User: The target is the hemerythrin domain-containing protein from Streptomyces europaeiscabiei.

Target sequence: MHHRLREALSVTRASLADGTPGKAATRELLPYCHGFCTALDGHHQGEDRPLFPAVAAAHPELRPVLRSLEQDHSMIAHLTRGLRAAVDRAAPPEELDRHLEGIAAITENHFRYEERQLLTVLEPK

Starting minibinder: SRRERRENARVAKMLVKSFVRRAAAFGDMDPRIANVFLRMIDRARSVAEVARVNRRFERYLDAQ

Backbone model:
Amino acid sequence: MHHRLREALSVTRASLADGTPGKAATRELLPYCHGFCTALDGHHQGEDRPLFPAVAAAHPELRPVLRSLEQDHSMIAHLTRGLRAAVDRAAPPEELDRHLEGIAAITENHFRYEERQLLTVLEPK
Amino acid sequence: SRRERRENARVAKMLVKSFVRRAAAFGDMDPRIANVFLRMIDRARSVAEVARVNRRFERYLDAQ
Repeated sequence: MHHRLREALSVTRASLADGTPGKAATRELLPYCHGFCTALDGHHQGEDRPLFPAVAAAHPELRPVLRSLEQDHSMIAHLTRGLRAAVDRAAPPEELDRHLEGIAAITENHFRYEERQLLTVLEPK
Repeated sequence: SRRERRENARVAKMLVKSFVRRAAAFGDMDPRIANVFLRMIDRARSVAEVARVNRRFERYLDAQ
């Protein structure tokens, strides 16, 4: 369900962890951070419309879960805007790392909750 | 900026607190243990500190 996003985040964080402090590490990290922000935003936009309205129509009992997930998406988008702004400023790696560390932990927990609640509806056996 | 960092920490705290509350509501975590995590999150002063509490919370859940 979230394989590509987890992979994109892993590659981005590996780029940061492999990069020693320095200009070269910053240059490689910026495109990865930008790509991850774009992928995450696009994923949540596609979920918020049209996917979640269709799920709510078919499974009205899930509406509270879907509202909670949409609220998560709004807060995650706020954090992503912070990372994107730092990328636009070519911020140093330690600043990018602070953004990525928070986003990584939070998105993984959000993905696990969404999967627990929606996987059987979206990917039935 | 310092204002931006504080706002980011606030948002991160709201998210992880909701995750802890969900775990307790599902019965995956004793409410008393959930309250310990909620207090740890409240004391966090940065997104990085919140992320560390969240990782500990996830490890606790995985050990259940």

Expert: All structures and binding effects here are model predictions, with nothing measured experimentally.

User: What does L15Y/F57E do to the binder in the first trial?

Expert: Predicted binding is sharply reduced from the starting baseline. Binder L15, in helix 1, nestles against target D72, M75, I76 and I106, while F57, in helix 3, grazes target N109. The variant cannot be placed reliably. Tyrosine may crowd the largely nonpolar patch, but either substitution could be responsible.

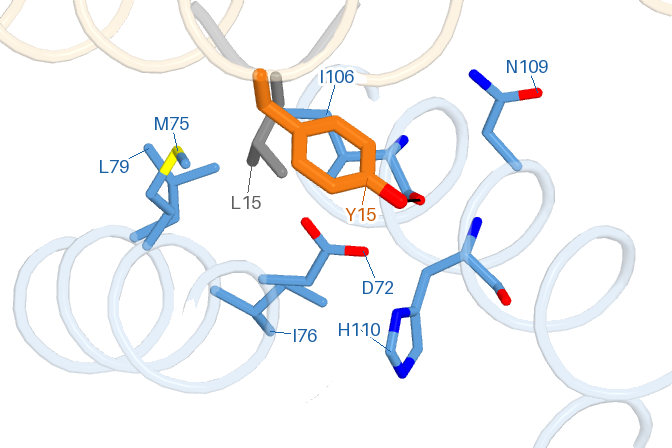
L15Y near target M75, I76 and I106, with the old side chain gray, the new one orange and target residues blue. In every panel, a dashed line is a polar contact in that particular model; some don't hold up in repeat predictions, and the text doesn't count them.

User: What about D28S?

Expert: Predicted binding is essentially unchanged, so the baseline stays. Binder loop residue D28 forms a salt bridge with target R116, whereas serine makes no lasting contact. That bridge appears dispensable here.

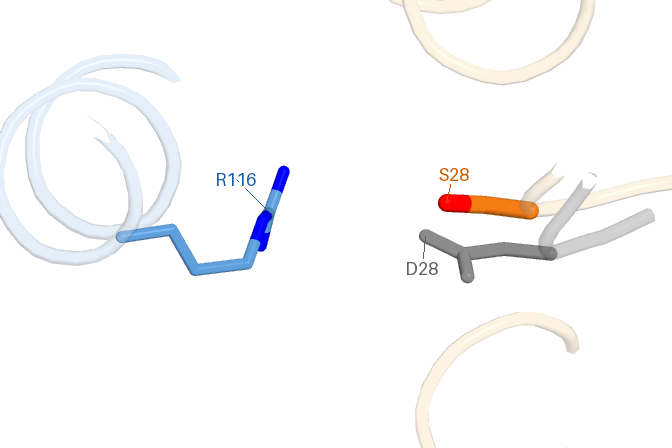
D28S beside target R116.

User: And D28E/V47P?

Expert: This pair reduces predicted binding. In the baseline, D28 pairs with target R116 and V47 rests on target G102; the variant's contacts are uncertain. Glutamate keeps the charge while proline could distort helix 3, making V47P the likelier, though unproven, cause.

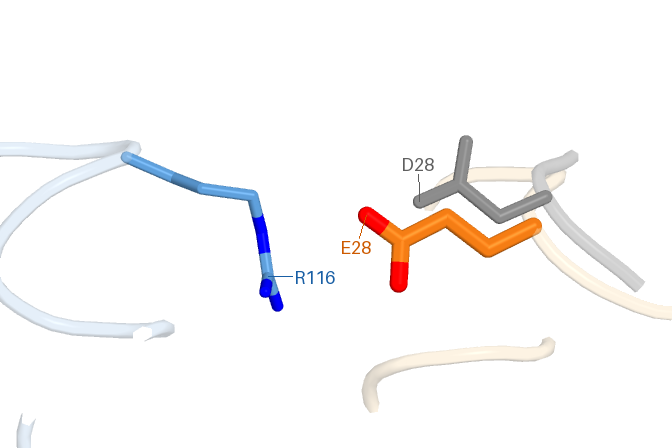
D28E beside target R116.

User: How does E7R/F57L fare?

Expert: It leaves predicted binding about the same and is not kept. Binder R7 lies against target H78, which E7 only brushes, and L57 is as marginal to target N109 as F57. The closer contact brings no evident benefit.

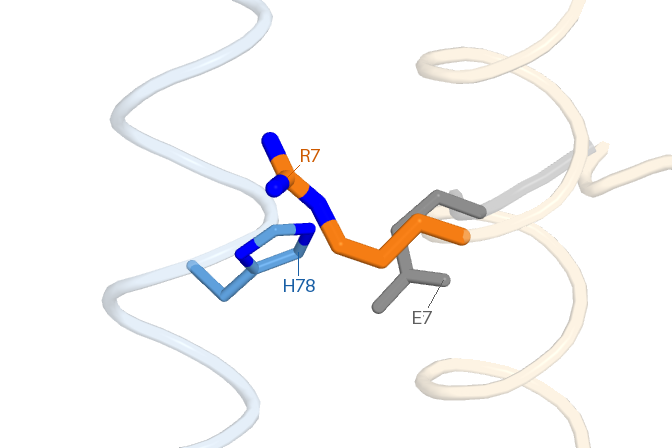
E7R next to target H78.

User: What happens with F26Q/F57L?

Expert: Predicted binding holds roughly steady, and the baseline stands. Binder F26 leans on target Y113, R116 and Q117, which glutamine merely skims, while L57 again hardly reaches target N109. The aromatic ring at 26 seems to contribute little despite its contacts.

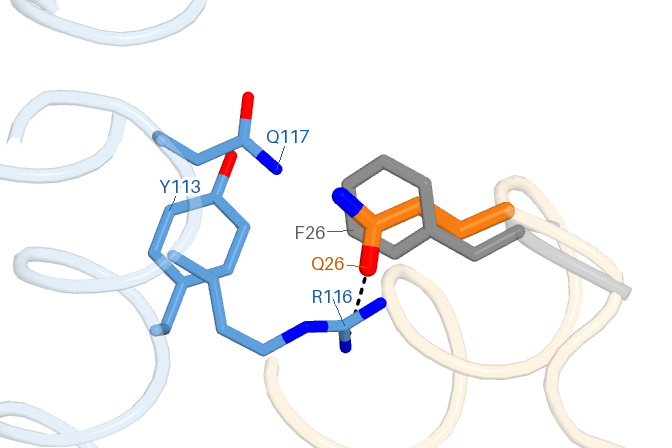
F26Q with target Y113, R116 and Q117.

User: What does N54F do?

Expert: Predicted binding is reduced. Binder N54, in helix 3, hydrogen-bonds to the backbone of target A105, and the variant has no dependable bound arrangement. A phenylalanine side chain cannot make that bond and may be too large here.

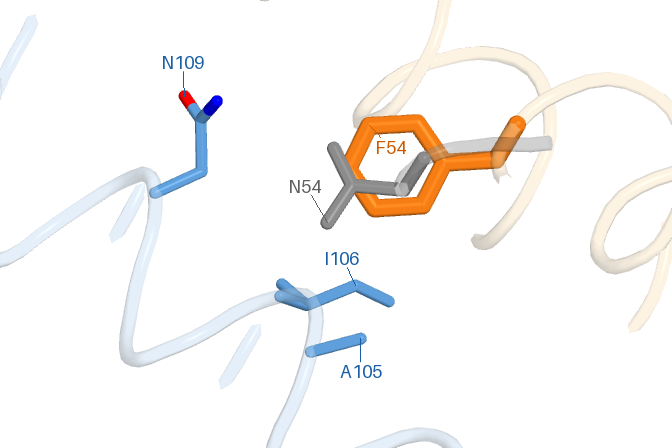
N54F near target A105, I106 and N109.

User: And A51E?

Expert: There is no appreciable change in predicted binding, so alanine stays. Binder A51 lightly touches target E101, G102 and A105. Glutamate settles against G102 but brings its negative charge near E101. Elsewhere, binder E7 and E58 gain contact with target H78 and N109, respectively. Added packing and repulsion may cancel.

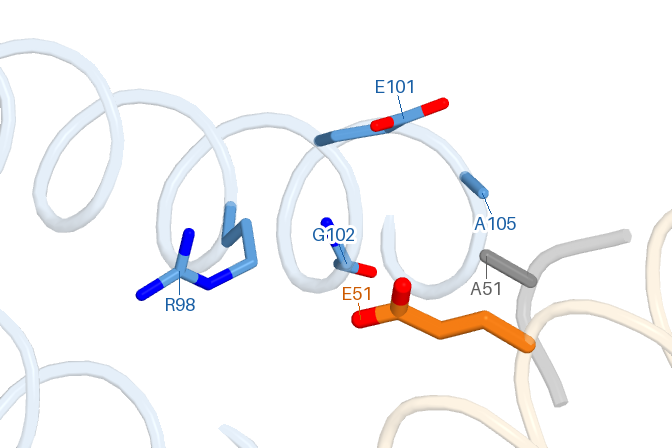
A51E among target E101, G102 and A105.

User: What comes of N8S?

Expert: Predicted binding is improved, making this the new baseline. In helix 1, serine keeps asparagine's hydrogen bond to target H78 but gives up contact with target L79, while binder E7 comes to rest on H78. A smaller side chain may let the helix sit more comfortably, though the contacts do not clearly explain the gain.

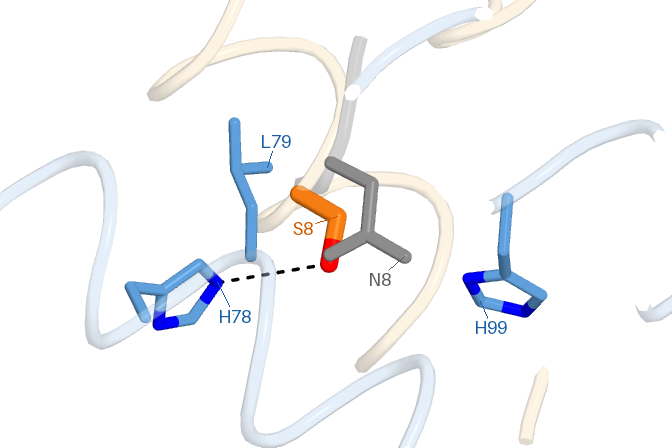
N8S beside target H78 and L79.

User: How about S18F?

Expert: It greatly reduces predicted binding. Binder S18, in helix 1, just reaches target D72, and no trustworthy placement emerges with phenylalanine. A bulky ring probably fits poorly beside that acidic residue.

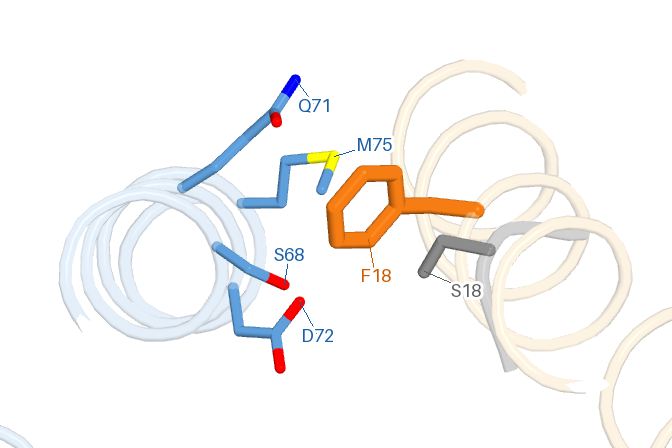
S18F near target S68, Q71, D72 and M75.

User: What does E58R do?

Expert: Predicted binding is about unchanged, leaving the N8S baseline in place. Binder E58 skims target A105, N109 and R112; arginine lies along target E108 and N109 but approaches the positive R112. Binder N54 gains packing with A105 and a hydrogen bond to N109, while binder S8 and R22 lose their bonds to target H78 and S68. These shifts may offset each other.

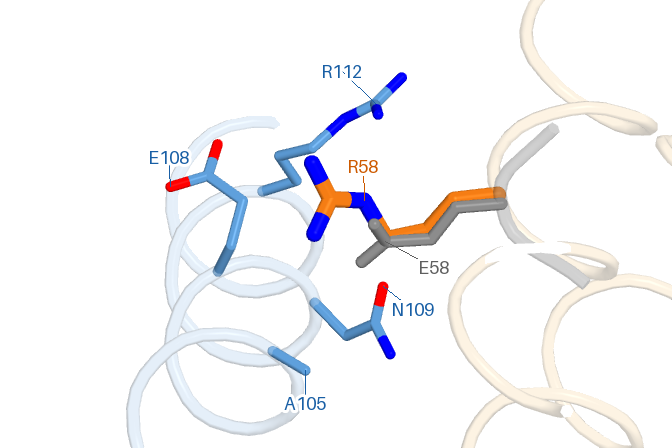
E58R with target E108, N109 and R112.

User: And S18H/R45K?

Expert: Together they reduce predicted binding. Unlike serine, binder H18 hydrogen-bonds to target S68 and D72 and presses on Q71 and M75. However, binder S8, M14 and L15 lose their respective interactions with target H78, M75 and I76. Loop position 45 has no stable contact either way. As with S18F, bulk at 18 may unseat helix 1, although this trial does not isolate it.

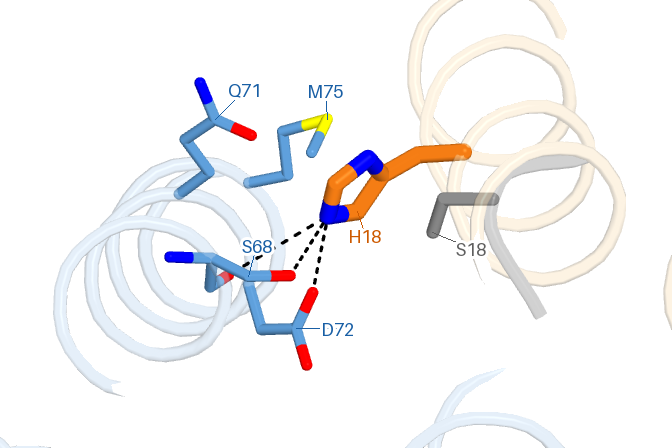
S18H among target S68, Q71, D72 and M75.

User: What happens with R22N?

Expert: Predicted binding is strongly reduced. Binder R22, in helix 1, forms a salt bridge with target D72, hydrogen-bonds to S68 and lies against Y113. The variant has no reliable docking position, plausibly because asparagine lacks both the reach and the charge.

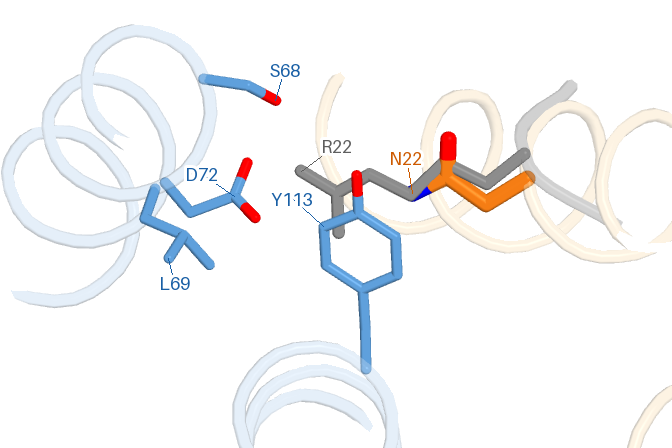
R22N near target S68, D72 and Y113.

User: How does N54S/E58R fare?

Expert: Predicted binding is greatly improved, and both substitutions join the baseline. Binder S54 keeps the hydrogen bond to target A105's backbone, sits snugly against that residue, and bonds to target N109 through both backbone and side chain. Binder R58 also hydrogen-bonds to N109 and contacts target R112 despite their like charges, while binder F57 closes onto N109. Binder E7 and S8 lose their interactions with target H78, and R22 its bond to target S68.

Since E58R alone changes little, serine appears necessary for the gain, perhaps by letting helix 3 approach more closely. Whether it suffices without R58 is unknown.

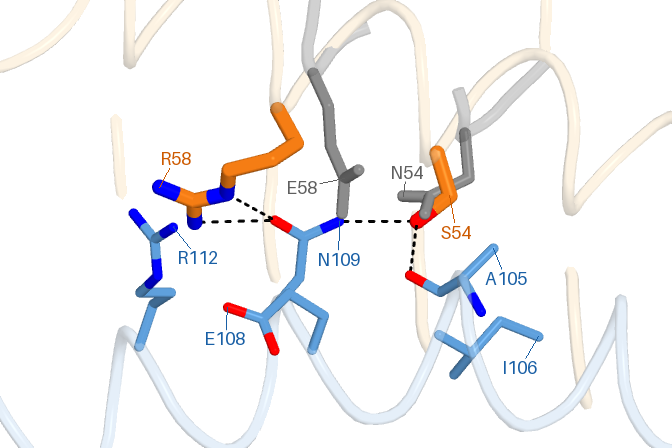
N54S/E58R with target A105, N109 and R112.

User: What about R22K/S54A?

Expert: The result is reduced predicted binding. Binder K22 preserves arginine's contacts with target D72 and Y113 and adds a hydrogen bond to S68. Binder A54 still touches target A105 but loses serine's bonds to A105 and N109. Binder V16 and R58 also lose packing with target I106 and N109. The missing hydrogen bonds are a plausible cause, though lysine may contribute.

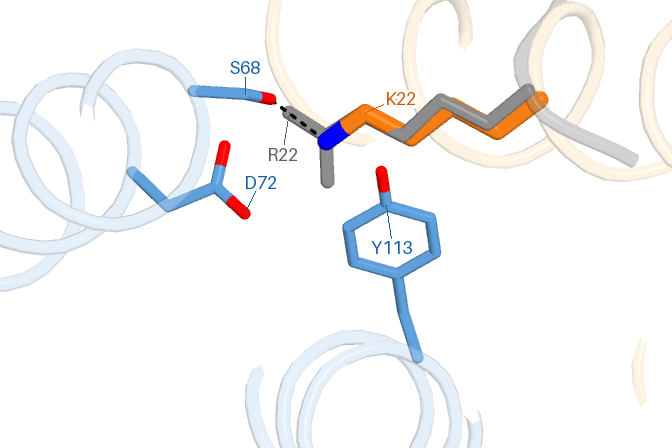
R22K beside target S68, D72 and Y113.

User: And E7Q/A12Y?

Expert: Predicted binding is heavily reduced. Glancing contacts become fuller ones: binder Q7 meets target H78, and Y12 meets target G102 and I106. Yet binder L15, V16 and S54 lose packing with target I76, I106 and A105, respectively. Tyrosine may wedge the surfaces apart, but its effect is not separated from glutamine's.

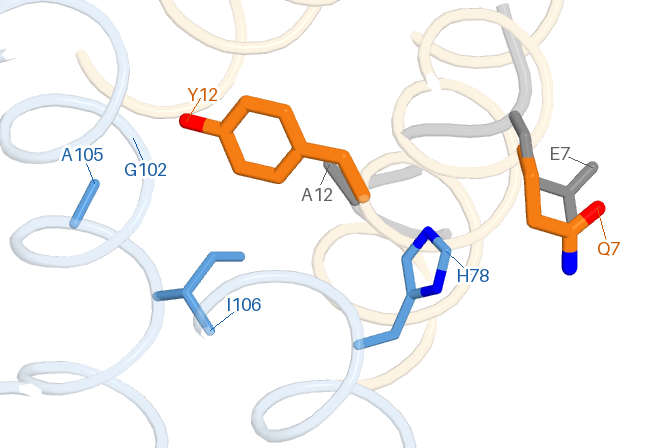
E7Q/A12Y near target H78, G102 and I106.

User: What does V47H do?

Expert: It reduces predicted binding by a wide margin. Binder V47 only grazes target G102 in this baseline; histidine presses against it, as does binder A51 in the variant. These added contacts do not explain the loss, though a larger, polar ring may be costly to bury there.

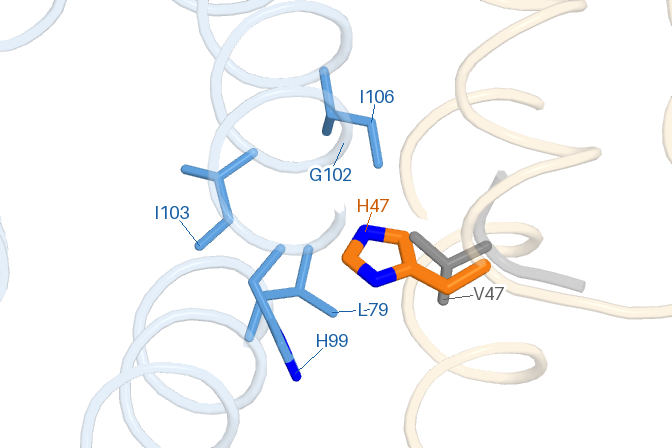
V47H among target L79, H99, G102 and I106.

User: How about A48R?

Expert: Predicted binding is improved, and A48R enters the baseline. Binder A48, in helix 3, has no persistent target contact, whereas arginine forms salt bridges with target D97 and E101. Binder A51 also settles against E101. The long, positive side chain probably helps by reaching an acidic patch that alanine cannot.

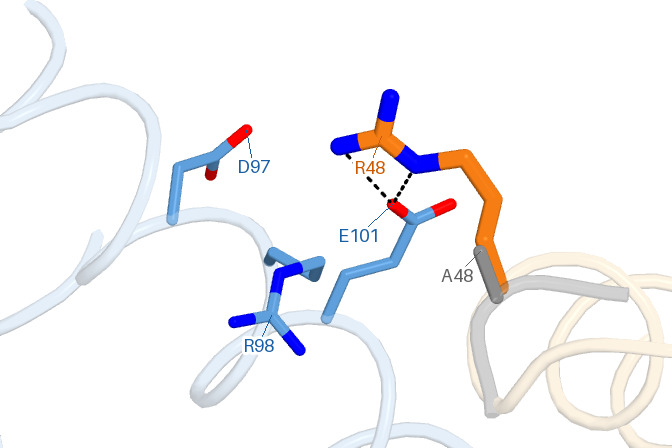
A48R with target D97, R98 and E101.

User: What comes of D28Y?

Expert: Predicted binding is severely reduced. Tyrosine replaces the salt bridge to target R116 with packing. Binder F26 shifts from R116 to target Y113, and binder A51 loses contact with target E101. Because D28S removes the same bridge harmlessly in an earlier baseline, bulk is a likelier cause than lost charge.

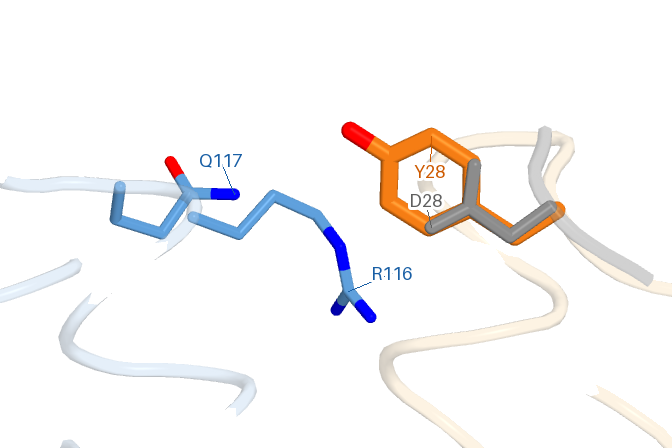
D28Y beside target R116 and Q117.

User: Which design comes out best overall?

Expert: The N8S/A48R/N54S/E58R design does, with predicted binding greatly improved over the start and a confidently modelled interface.

Its sequence is: SRRERRESARVAKMLVKSFVRRAAAFGDMDPRIANVFLRMIDRARSVREVARVSRRFRRYLDAQ

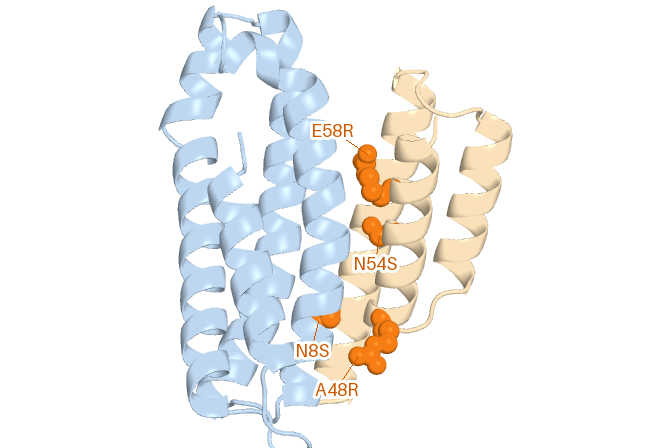
The whole final complex, with the target pale blue, the binder pale orange and side chains that differ from the start as orange spheres.

User: What does this target want from a binder?

Expert: The predictions favor a nonpolar face on binder helix 1, where V11, M14, L15, V16 and F19 cover the target surface around M75, I76, L79 and I106. Beside it, they favor a long, positive residue at 22 to reach target D72. On helix 3, they favor a small hydrogen-bonding serine at 54, accompanied by R58, against target A105 and N109, and arginine at 48 facing target D97 and E101. Binder R55 and D62 add salt bridges to target E101 and R112, though no trial probes them.

They disfavor bulky rings at binder positions 18, 28, 47 and 54, and a short, neutral residue at 22. Paired substitutions also cast doubt on tyrosine at 12 or 15 and proline at 47. Above all, the predictions warn against gaining contacts at the expense of helix 1's existing nonpolar packing.